User: The target is a DUF1667 domain-containing protein from Eubacteriales.

Target sequence: MSGLNTSLTCILCPMSCVLELTVEDGRVIQLSGNNCKLGPTYAEKEMINPTRTLTTTVEIEGARIARLPVKTQGEIPKSMILECIRDIGRIKVKAPIRRGEVVLENVAGTGINVIATRDLS

Starting minibinder: DLKFKFEGNEEEAKEFVSEILEIIENEEDEEERDEAFATFLAIFGIPNAVATYSPKDRTIYLIFEDGTVKVFNSPQELLKFFEKLLED

Modelled complex:
């Protein structure tokens, strides 16, 4: 599997270092930009914790606001987050939408659905 | 487009956002926090990004399509970030 290249802002000290890192197979294999020893540990912890529930929005027509709040119905592997962003970004729905309604099935092939978190009409 | 249009009642909009931030920060029910967080994102119209929240560390991660991650220590820091984006 190819590695994930990303940047993190370290929050462990006032410096707010921007960390540049490469993750492969759930490991940080390259890291730069840290100014203290805690940066590498912070980056590894955040990049090796492999799954998270994602919250975001999709475009909605006919509602009071232009973006429908949604979340993944389960935790997404961190390696799939960018693909999820792309898949969700293509979604357009029409009001009315009910809380819990599936707006995208099997996001990025993860087996996880994306559901509306709020009624929106 | 990150702009959010709220009906012209600024005071009601601020109070609503404040209530949502309080839920994000203090609600123990994960599902309720997720819903509040997604609502917050919808108000500010954040396309092409996802957010996740680590309640253990009280840390918010905003992850963009290009792989950039912004990290915030509190919902208040996230709000200030979005307010700057909406100024223009």
């Amino acid at each position: 599997m190819s590695g994930l290249n990303t940047s993190l802002t370290c929050i462990l000290c006032p410096m707010s270092c921007v960390l540049e890192l490469t993750v492969e197979d759930g490991r940080v294999i390259q890291l730069s930009g840290n100014n203290c020893k805690l940066g590498p540990t912070y980056a590894e912890k955040e990049m090796i914790n492999p799954t998270r529930t994602l919250t975001t929005t999709v475009e909605i027509e006919g509602a009071r606001i232009a973006r429908l709040p949604v979340k993944t119905q389960g935790e997404i592997p961190k390696s799939m987050i960018l693909e999820c962003i792309r898949d969700i970004g293509r979604i357009k729905v029409k009001a009315p939408i009910r809380r819990g309604e599936v707006v995208l099935e099997n996001v990025a092939g993860t087996g996880i659905n994306v559901i509306a978190t709020r009624d929106l009409s | 487009d990150l702009k959010f249009k709220f009906e012209g009642n600024e005071e009601e909009a601020k109070e609503f956002v404040s209530e949502i931030l309080e839920i994000i920060e203090n609600e123990e029910d994960e599902e309720e926090r997720d819903e509040a967080f997604a609502t917050f994102l919808a108000i500010f119209g954040i396309p092409n990004a996802v957010a996740t929240y680590s309640p253990k560390d009280r840390t918010i991660y905003l992850i963009f399509e290009d792989g950039t991650v912004k990290v915030f220590n509190s919902p208040q820091e996230l709000l200030k970030f979005f307010e700057k984006l909406l100024e223009d």

All structures and binding outcomes here are computed predictions, with nothing measured in an assay.

Would editing the binder's Phe4 to Tyr and Glu32 to Ile improve on this parent sequence?

Model: No, it is predicted to be a lateral change, so the parent stays. Tyr4, in a loop, rests against the target's Ile65, which Phe4 only grazes. Position 32, in the second helix, has no lasting target contact either way.

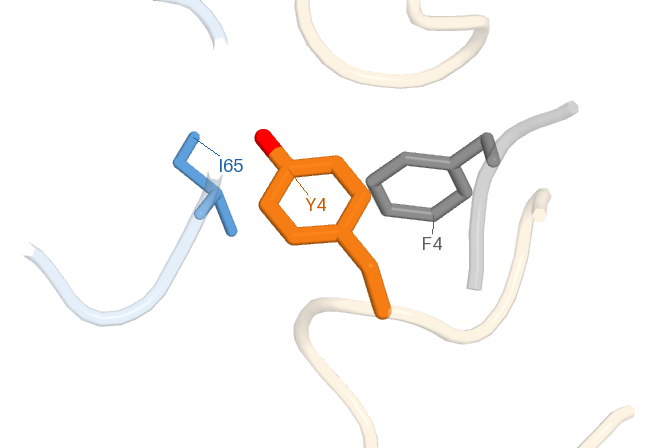
Phe4 to Tyr near the target's Ile65, with the old side chain gray, the new one orange and target residues blue. Dashes in these pictures mark polar contacts in a single prediction; a bond that most other predictions lack is treated as absent in the text.

User: Tell me what Ala38 to Phe does to affinity.

Model: It lowers predicted affinity, and the edit is dropped. Ala38, in the binder's second helix, nestles against the target's Thr55, Pro69 and Thr117. With Phe there, the binder has no reliable placement, which suggests that a space suited to a methyl group cannot take a ring.

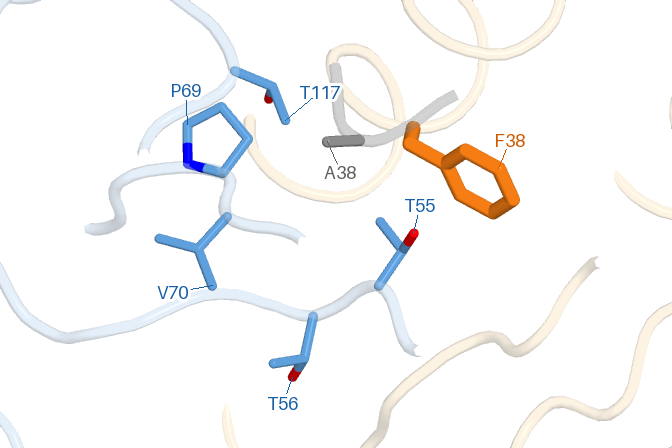
Ala38 to Phe, with the target's Thr55, Pro69 and Thr117.

User: What is the net effect of Glu65 to Asp?

Model: No net effect is predicted, so the parent stands. The binder's loop residue Glu65 lies against the target's Ile85 and forms a salt bridge with Arg86. The shorter Asp keeps Ile85 but trades the bridge for a backbone hydrogen bond to Arg86, and the pose shifts. That bridge seems dispensable.

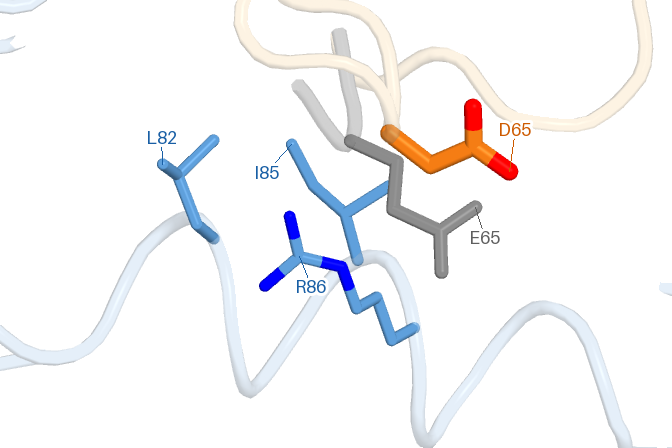
Glu65 to Asp, with the target's Leu82, Ile85 and Arg86.

User: Is binding lower or higher after Ile63 to Val and Gly67 to Val?

Model: Lower, by prediction, and neither edit is kept. Ile63, on the binder's second strand, covers the target's hydrophobic Ile81 and Ile85, while Gly67, on the third, brushes Leu82. The new design has no dependable pose. Trimming Ile63 may weaken packing, or Val67 may crowd the site; the two cannot be separated.

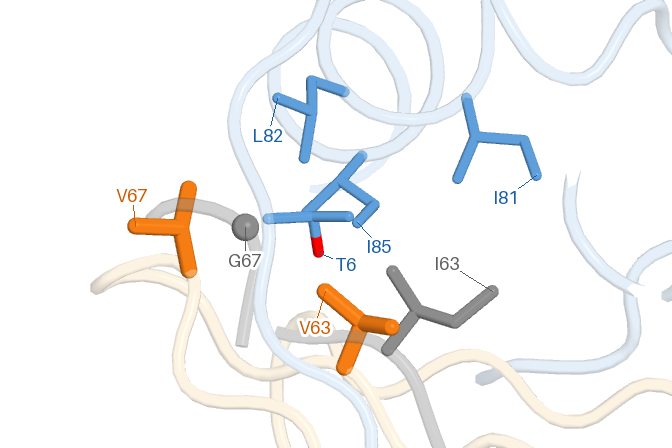
Ile63 to Val and Gly67 to Val, laid onto the parent's pose, with the target's Ile81, Leu82 and Ile85.

User: Could Asp57 to Arg boost binding?

Model: No, predicted binding stays level, and the parent is unchanged. In this binder loop, Asp57 skims the target's Lys45, whereas Arg57 skims Glu46. Each is near an opposite charge, but probably too loosely to matter.

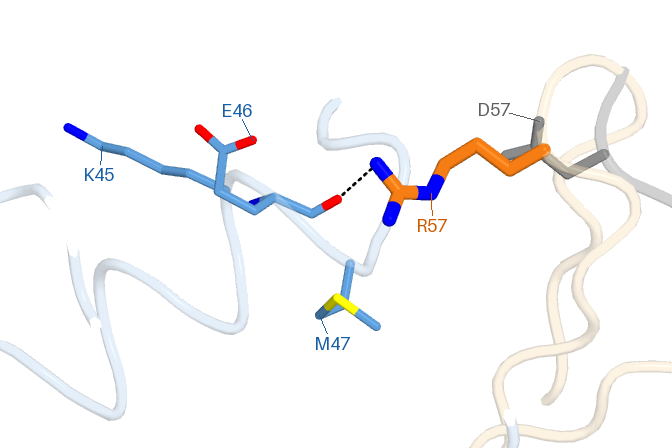
Asp57 to Arg, with the target's Lys45, Glu46 and Met47.

User: Is the Ala51 to Leu design a stronger binder?

Model: Yes, it is predicted to be far stronger, and it becomes the parent sequence. Position 51, on the binder's first strand, makes the same backbone hydrogen bonds to the target's Thr55 before and after. The gains lie elsewhere: the binder's Phe6 meets the target's Ile65, and its Glu31 forms salt bridges with Lys71 and Arg99. Leu may settle the binder's own packing, though the contacts do not establish that.

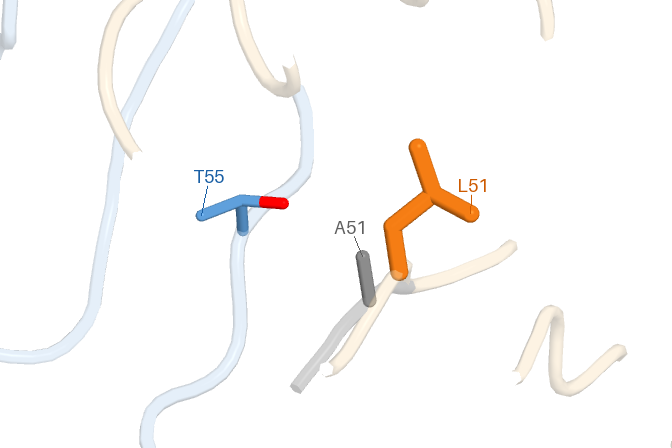
Ala51 to Leu, beside the target's Thr55.

User: Would Ala38 to Leu with Glu65 to Gln be an improvement?

Model: No, it is a large predicted setback, and both edits are discarded. In the parent, Ala38 touches the target's Pro69, and Glu65 lies along Ile85 and Arg86; the new design cannot be placed with confidence. Since Phe38 also loses, bulk at 38 is the likelier cause, but removing the charge at 65 could contribute.

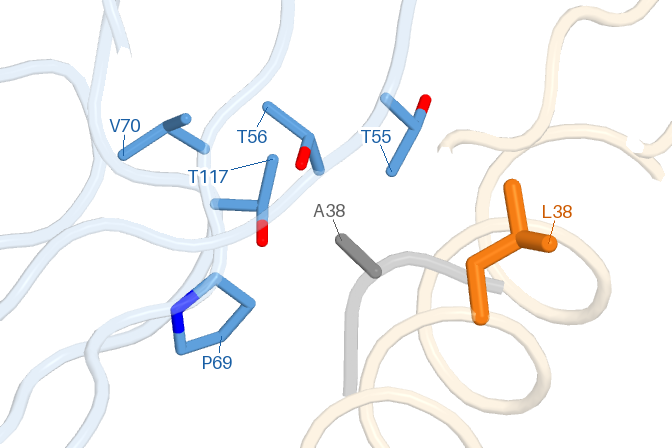
Ala38 to Leu, with the target's Thr55, Pro69 and Thr117.

User: What do Leu41 to Phe and Asn48 to His do to affinity?

Model: They lower predicted affinity sharply, so the parent stays. Leu41, in the second helix, sits on the target's Thr56, while Phe41 hardly reaches Thr57. In the following loop, Asn48 makes only glancing contact, whereas His48 hydrogen-bonds to the target's Thr56, Thr57 and Ile85 and presses on Ile85, Ile88 and Gly89. Yet the binder's Leu51 loses a hydrogen bond to Thr55, and its Glu65 leaves Arg86. New contacts can come at the expense of the existing fit.

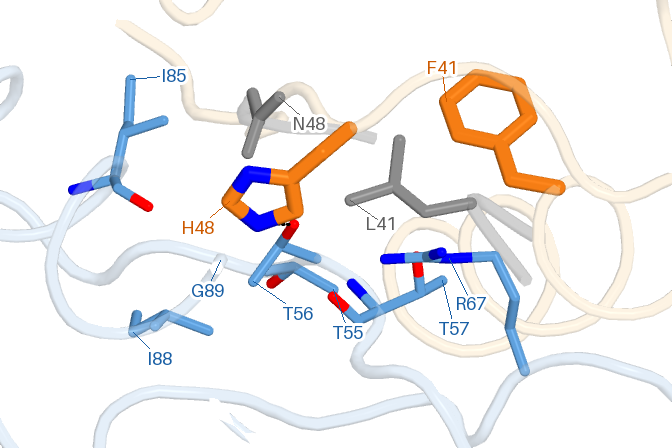
Leu41 to Phe and Asn48 to His, with the target's Thr56, Thr57, Ile85, Ile88 and Gly89.

User: What is the net effect of Leu41 to Ile?

Model: A large net loss in predicted binding, so Leu stays. The side chain's contact moves from the target's Thr56 to Thr57. Ile is the same size but branches nearer the backbone, so shape seems to matter here. Phe41 also gives up Thr56, which fits that reading.

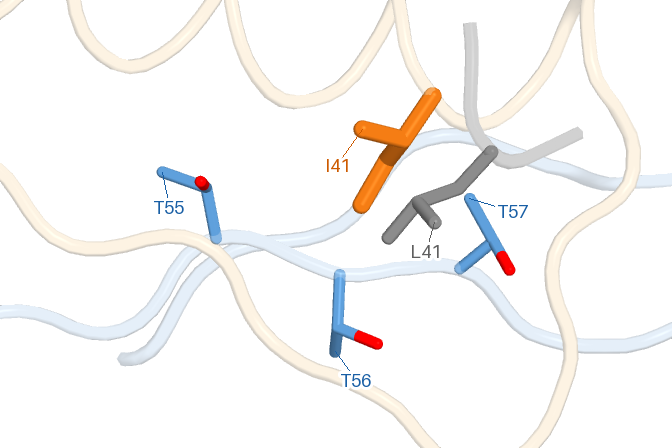
Leu41 to Ile, with the target's Thr55, Thr56 and Thr57.

User: Is binding lower or higher with Lys5 to Asn and Ala42 to Met?

Model: Higher in the prediction, and both edits enter the parent sequence. The loop residue Lys5 only skirts the target's Ile65, but Asn5 lies against Ile65 and Arg67 and hydrogen-bonds to the backbone of Ala66. In the second helix, Ala42 touches the target's Arg67 and Pro69; the long, flexible Met spans Ile65, Pro69 and Arg118. The binder's Phe6 loses its contact, and Glu31 its bridge to Arg99. Either edit, or both, could account for the gain.

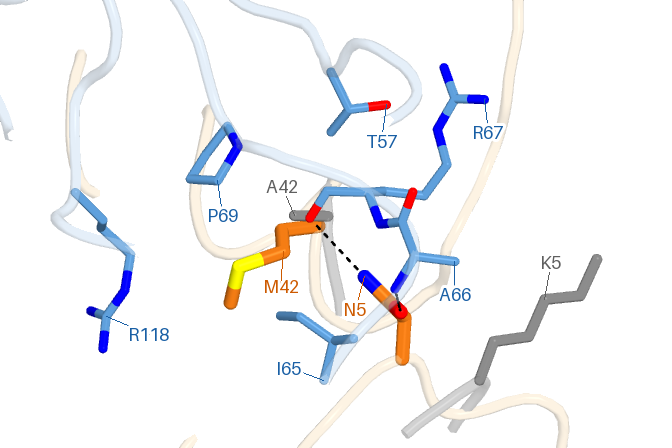
Lys5 to Asn and Ala42 to Met, with the target's Ile65, Ala66, Arg67, Pro69 and Arg118.

User: Could Glu65 to Asp boost binding in this parent?

Model: No, binding is expected to stay level, and Glu remains. Asp65 exchanges packing on the target's Ile85 and Arg86 for a backbone hydrogen bond to Arg86, apparently an even trade.

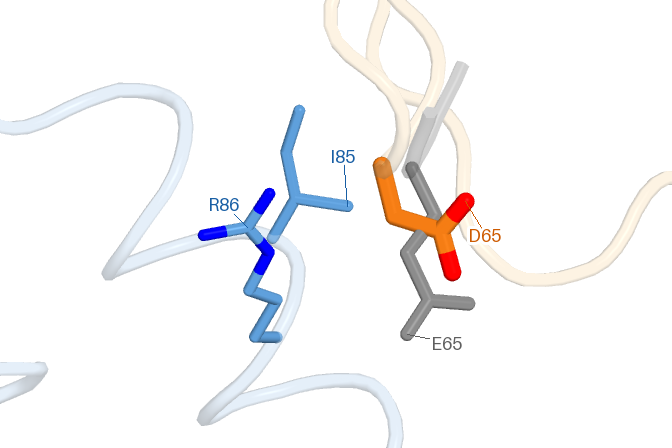
Glu65 to Asp, with the target's Ile85 and Arg86.

User: Is the design with Ala38 to Pro and Leu51 to Phe a stronger binder?

Model: No, it is predicted to be much weaker and is set aside. Pro38 keeps the target's Thr55 but swaps Pro69 for Thr56, and Phe51 retains the backbone pairing with Thr55 while losing the other hydrogen bond. The binder's Asn5 and Glu7 also lose contacts with the target's loop from Arg64 to Ala66. Proline may distort the helix, or Phe may be too bulky.

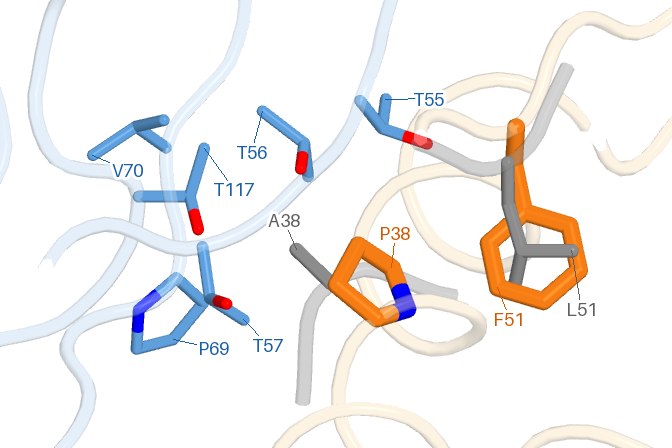
Ala38 to Pro and Leu51 to Phe, with the target's Thr55, Thr56 and Pro69.

User: Would Phe37 to Met improve on the parent?

Model: No, the predicted change is lateral, and Phe stays. Both hydrophobic side chains reach from the second helix to the target's Thr55, so a ring appears unnecessary there.

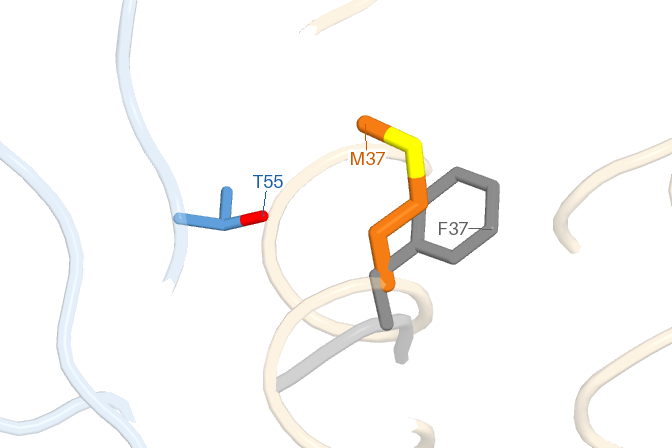
Phe37 to Met, beside the target's Thr55.

User: Tell me what Pro47 to Ala does to affinity.

Model: It raises predicted affinity, and the edit is carried forward. In the loop after the second helix, Pro47 grazes the target's Arg67, and Ala47 grazes Arg67 and Thr57. Meanwhile the binder's Glu35 gains a salt bridge to the target's Lys71, and its Phe37 leaves Thr55. Removing proline's rigid ring may let the loop and helix settle more favorably.

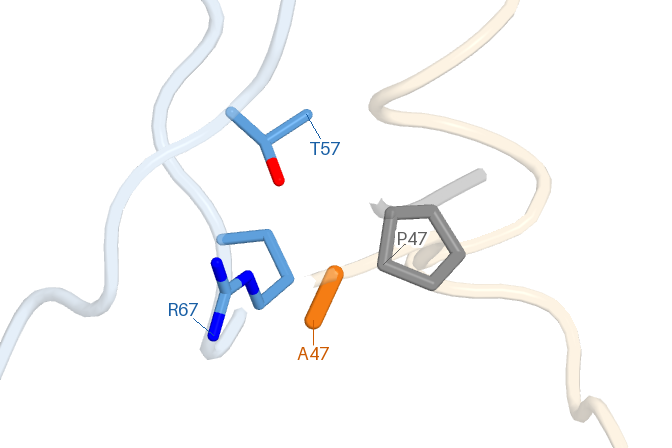
Pro47 to Ala, with the target's Thr57 and Arg67.

User: What is the net effect of Ser74 to Thr?

Model: None is predicted, so the parent stands. Neither small polar residue makes a steady target contact from this binder loop.

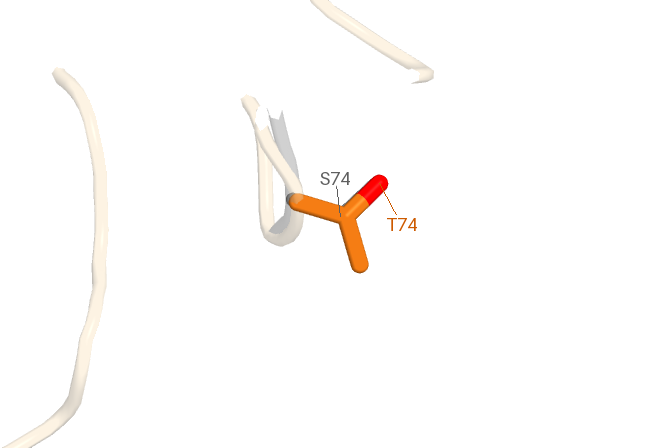
Ser74 to Thr, with no target residue near enough to draw.

User: Is binding lower or higher after Lys14 to Arg and Val50 to Ala?

Model: Neither; predicted binding is essentially the same, and the edits are not kept. Position 14, in the first helix, stays off the interface. On the first strand, Ala50 loses Val's contact with the target's Thr56 but keeps the hydrophobic Leu54 and Ile85, which may suffice.

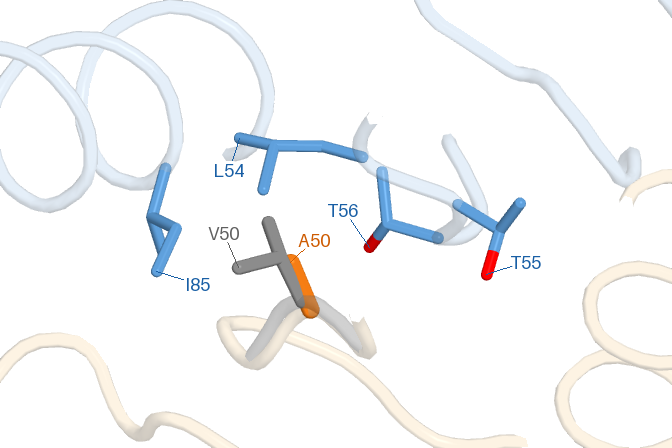
Val50 to Ala, with the target's Leu54, Thr56 and Ile85.

User: Could Lys56 to Pro boost binding?

Model: No, it is predicted to reduce binding greatly, so Lys stays. Neither residue holds a target contact from this loop, yet the binder's Glu31 and Glu35 both lose their salt bridges to the target's Lys71, while Glu31 gains one to Arg99. Proline may constrain the loop and alter the fit from a distance; local contacts offer no explanation.

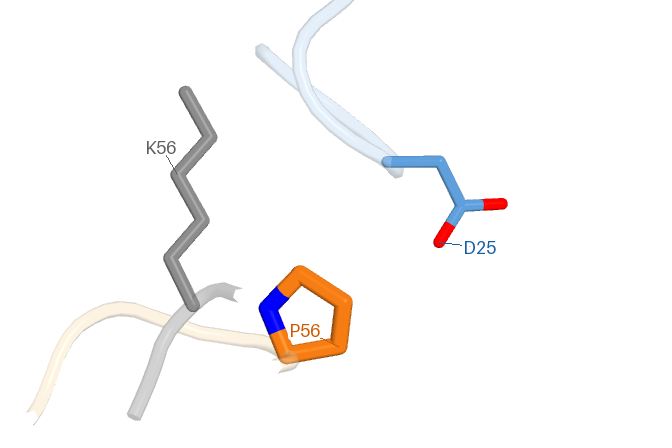
Lys56 to Pro, with the target's Asp25.

User: Is the design with Ile20 to Gln and Glu65 to Asp a stronger binder?

Model: No, it is predicted to bind about as well, and the parent is retained. Position 20, in the first helix, has no persistent target contact. Asp65 again replaces packing on the target's Ile85 and Arg86 with a backbone hydrogen bond to Arg86.

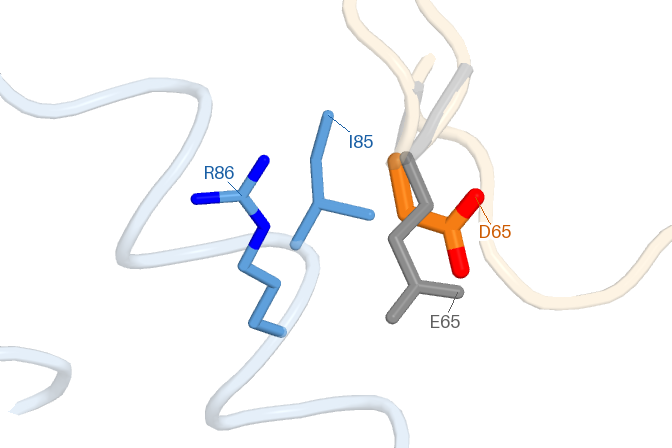
Glu65 to Asp, with the target's Ile85 and Arg86.

User: Which design is best overall?

Model: The one combining Lys5 to Asn, Ala42 to Met, Pro47 to Ala and Ala51 to Leu. It has a confidently modelled interface and is predicted to bind far better than the start.

Final sequence: DLKFNFEGNEEEAKEFVSEILEIIENEEDEEERDEAFATFLMIFGIANAVLTYSPKDRTIYLIFEDGTVKVFNSPQELLKFFEKLLED

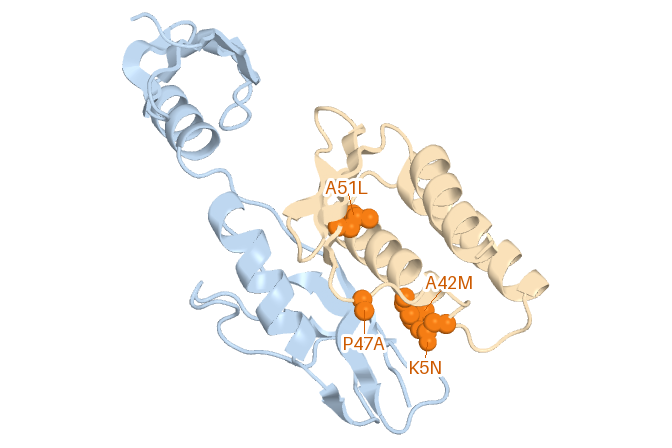
The final complex, with the target pale blue, the binder pale orange and the changed side chains as orange spheres.

User: What does this target want from a binder?

Model: The predictions favor backbone hydrogen bonds from binder positions 46, 49, 51 and 52 to the target's Thr53 to Thr57 stretch, with Leu at 51 and Ala over Pro at 47. On the second helix, they favor a small Ala38 against the target's Thr55 and Pro69, Leu41 on Thr56, and acidic residues at 31 and 35 facing Lys71 and Arg99. The binder's Met42 and Asn5, favored as a pair, add hydrophobic reach and hydrogen bonding around the target's Ile65 to Pro69. Hydrophobic side chains at binder positions 50 and 63 cover the target's Leu54, Ile81 and Ile85, while 37 accepts Phe or Met, and 65 Glu or Asp.

The predictions argue against bulk at 38, Ile at 41 and Pro at 56. They also disfavor Val63 with Val67, Phe41 with His48, and Pro38 with Phe51, though each is judged only as a pair.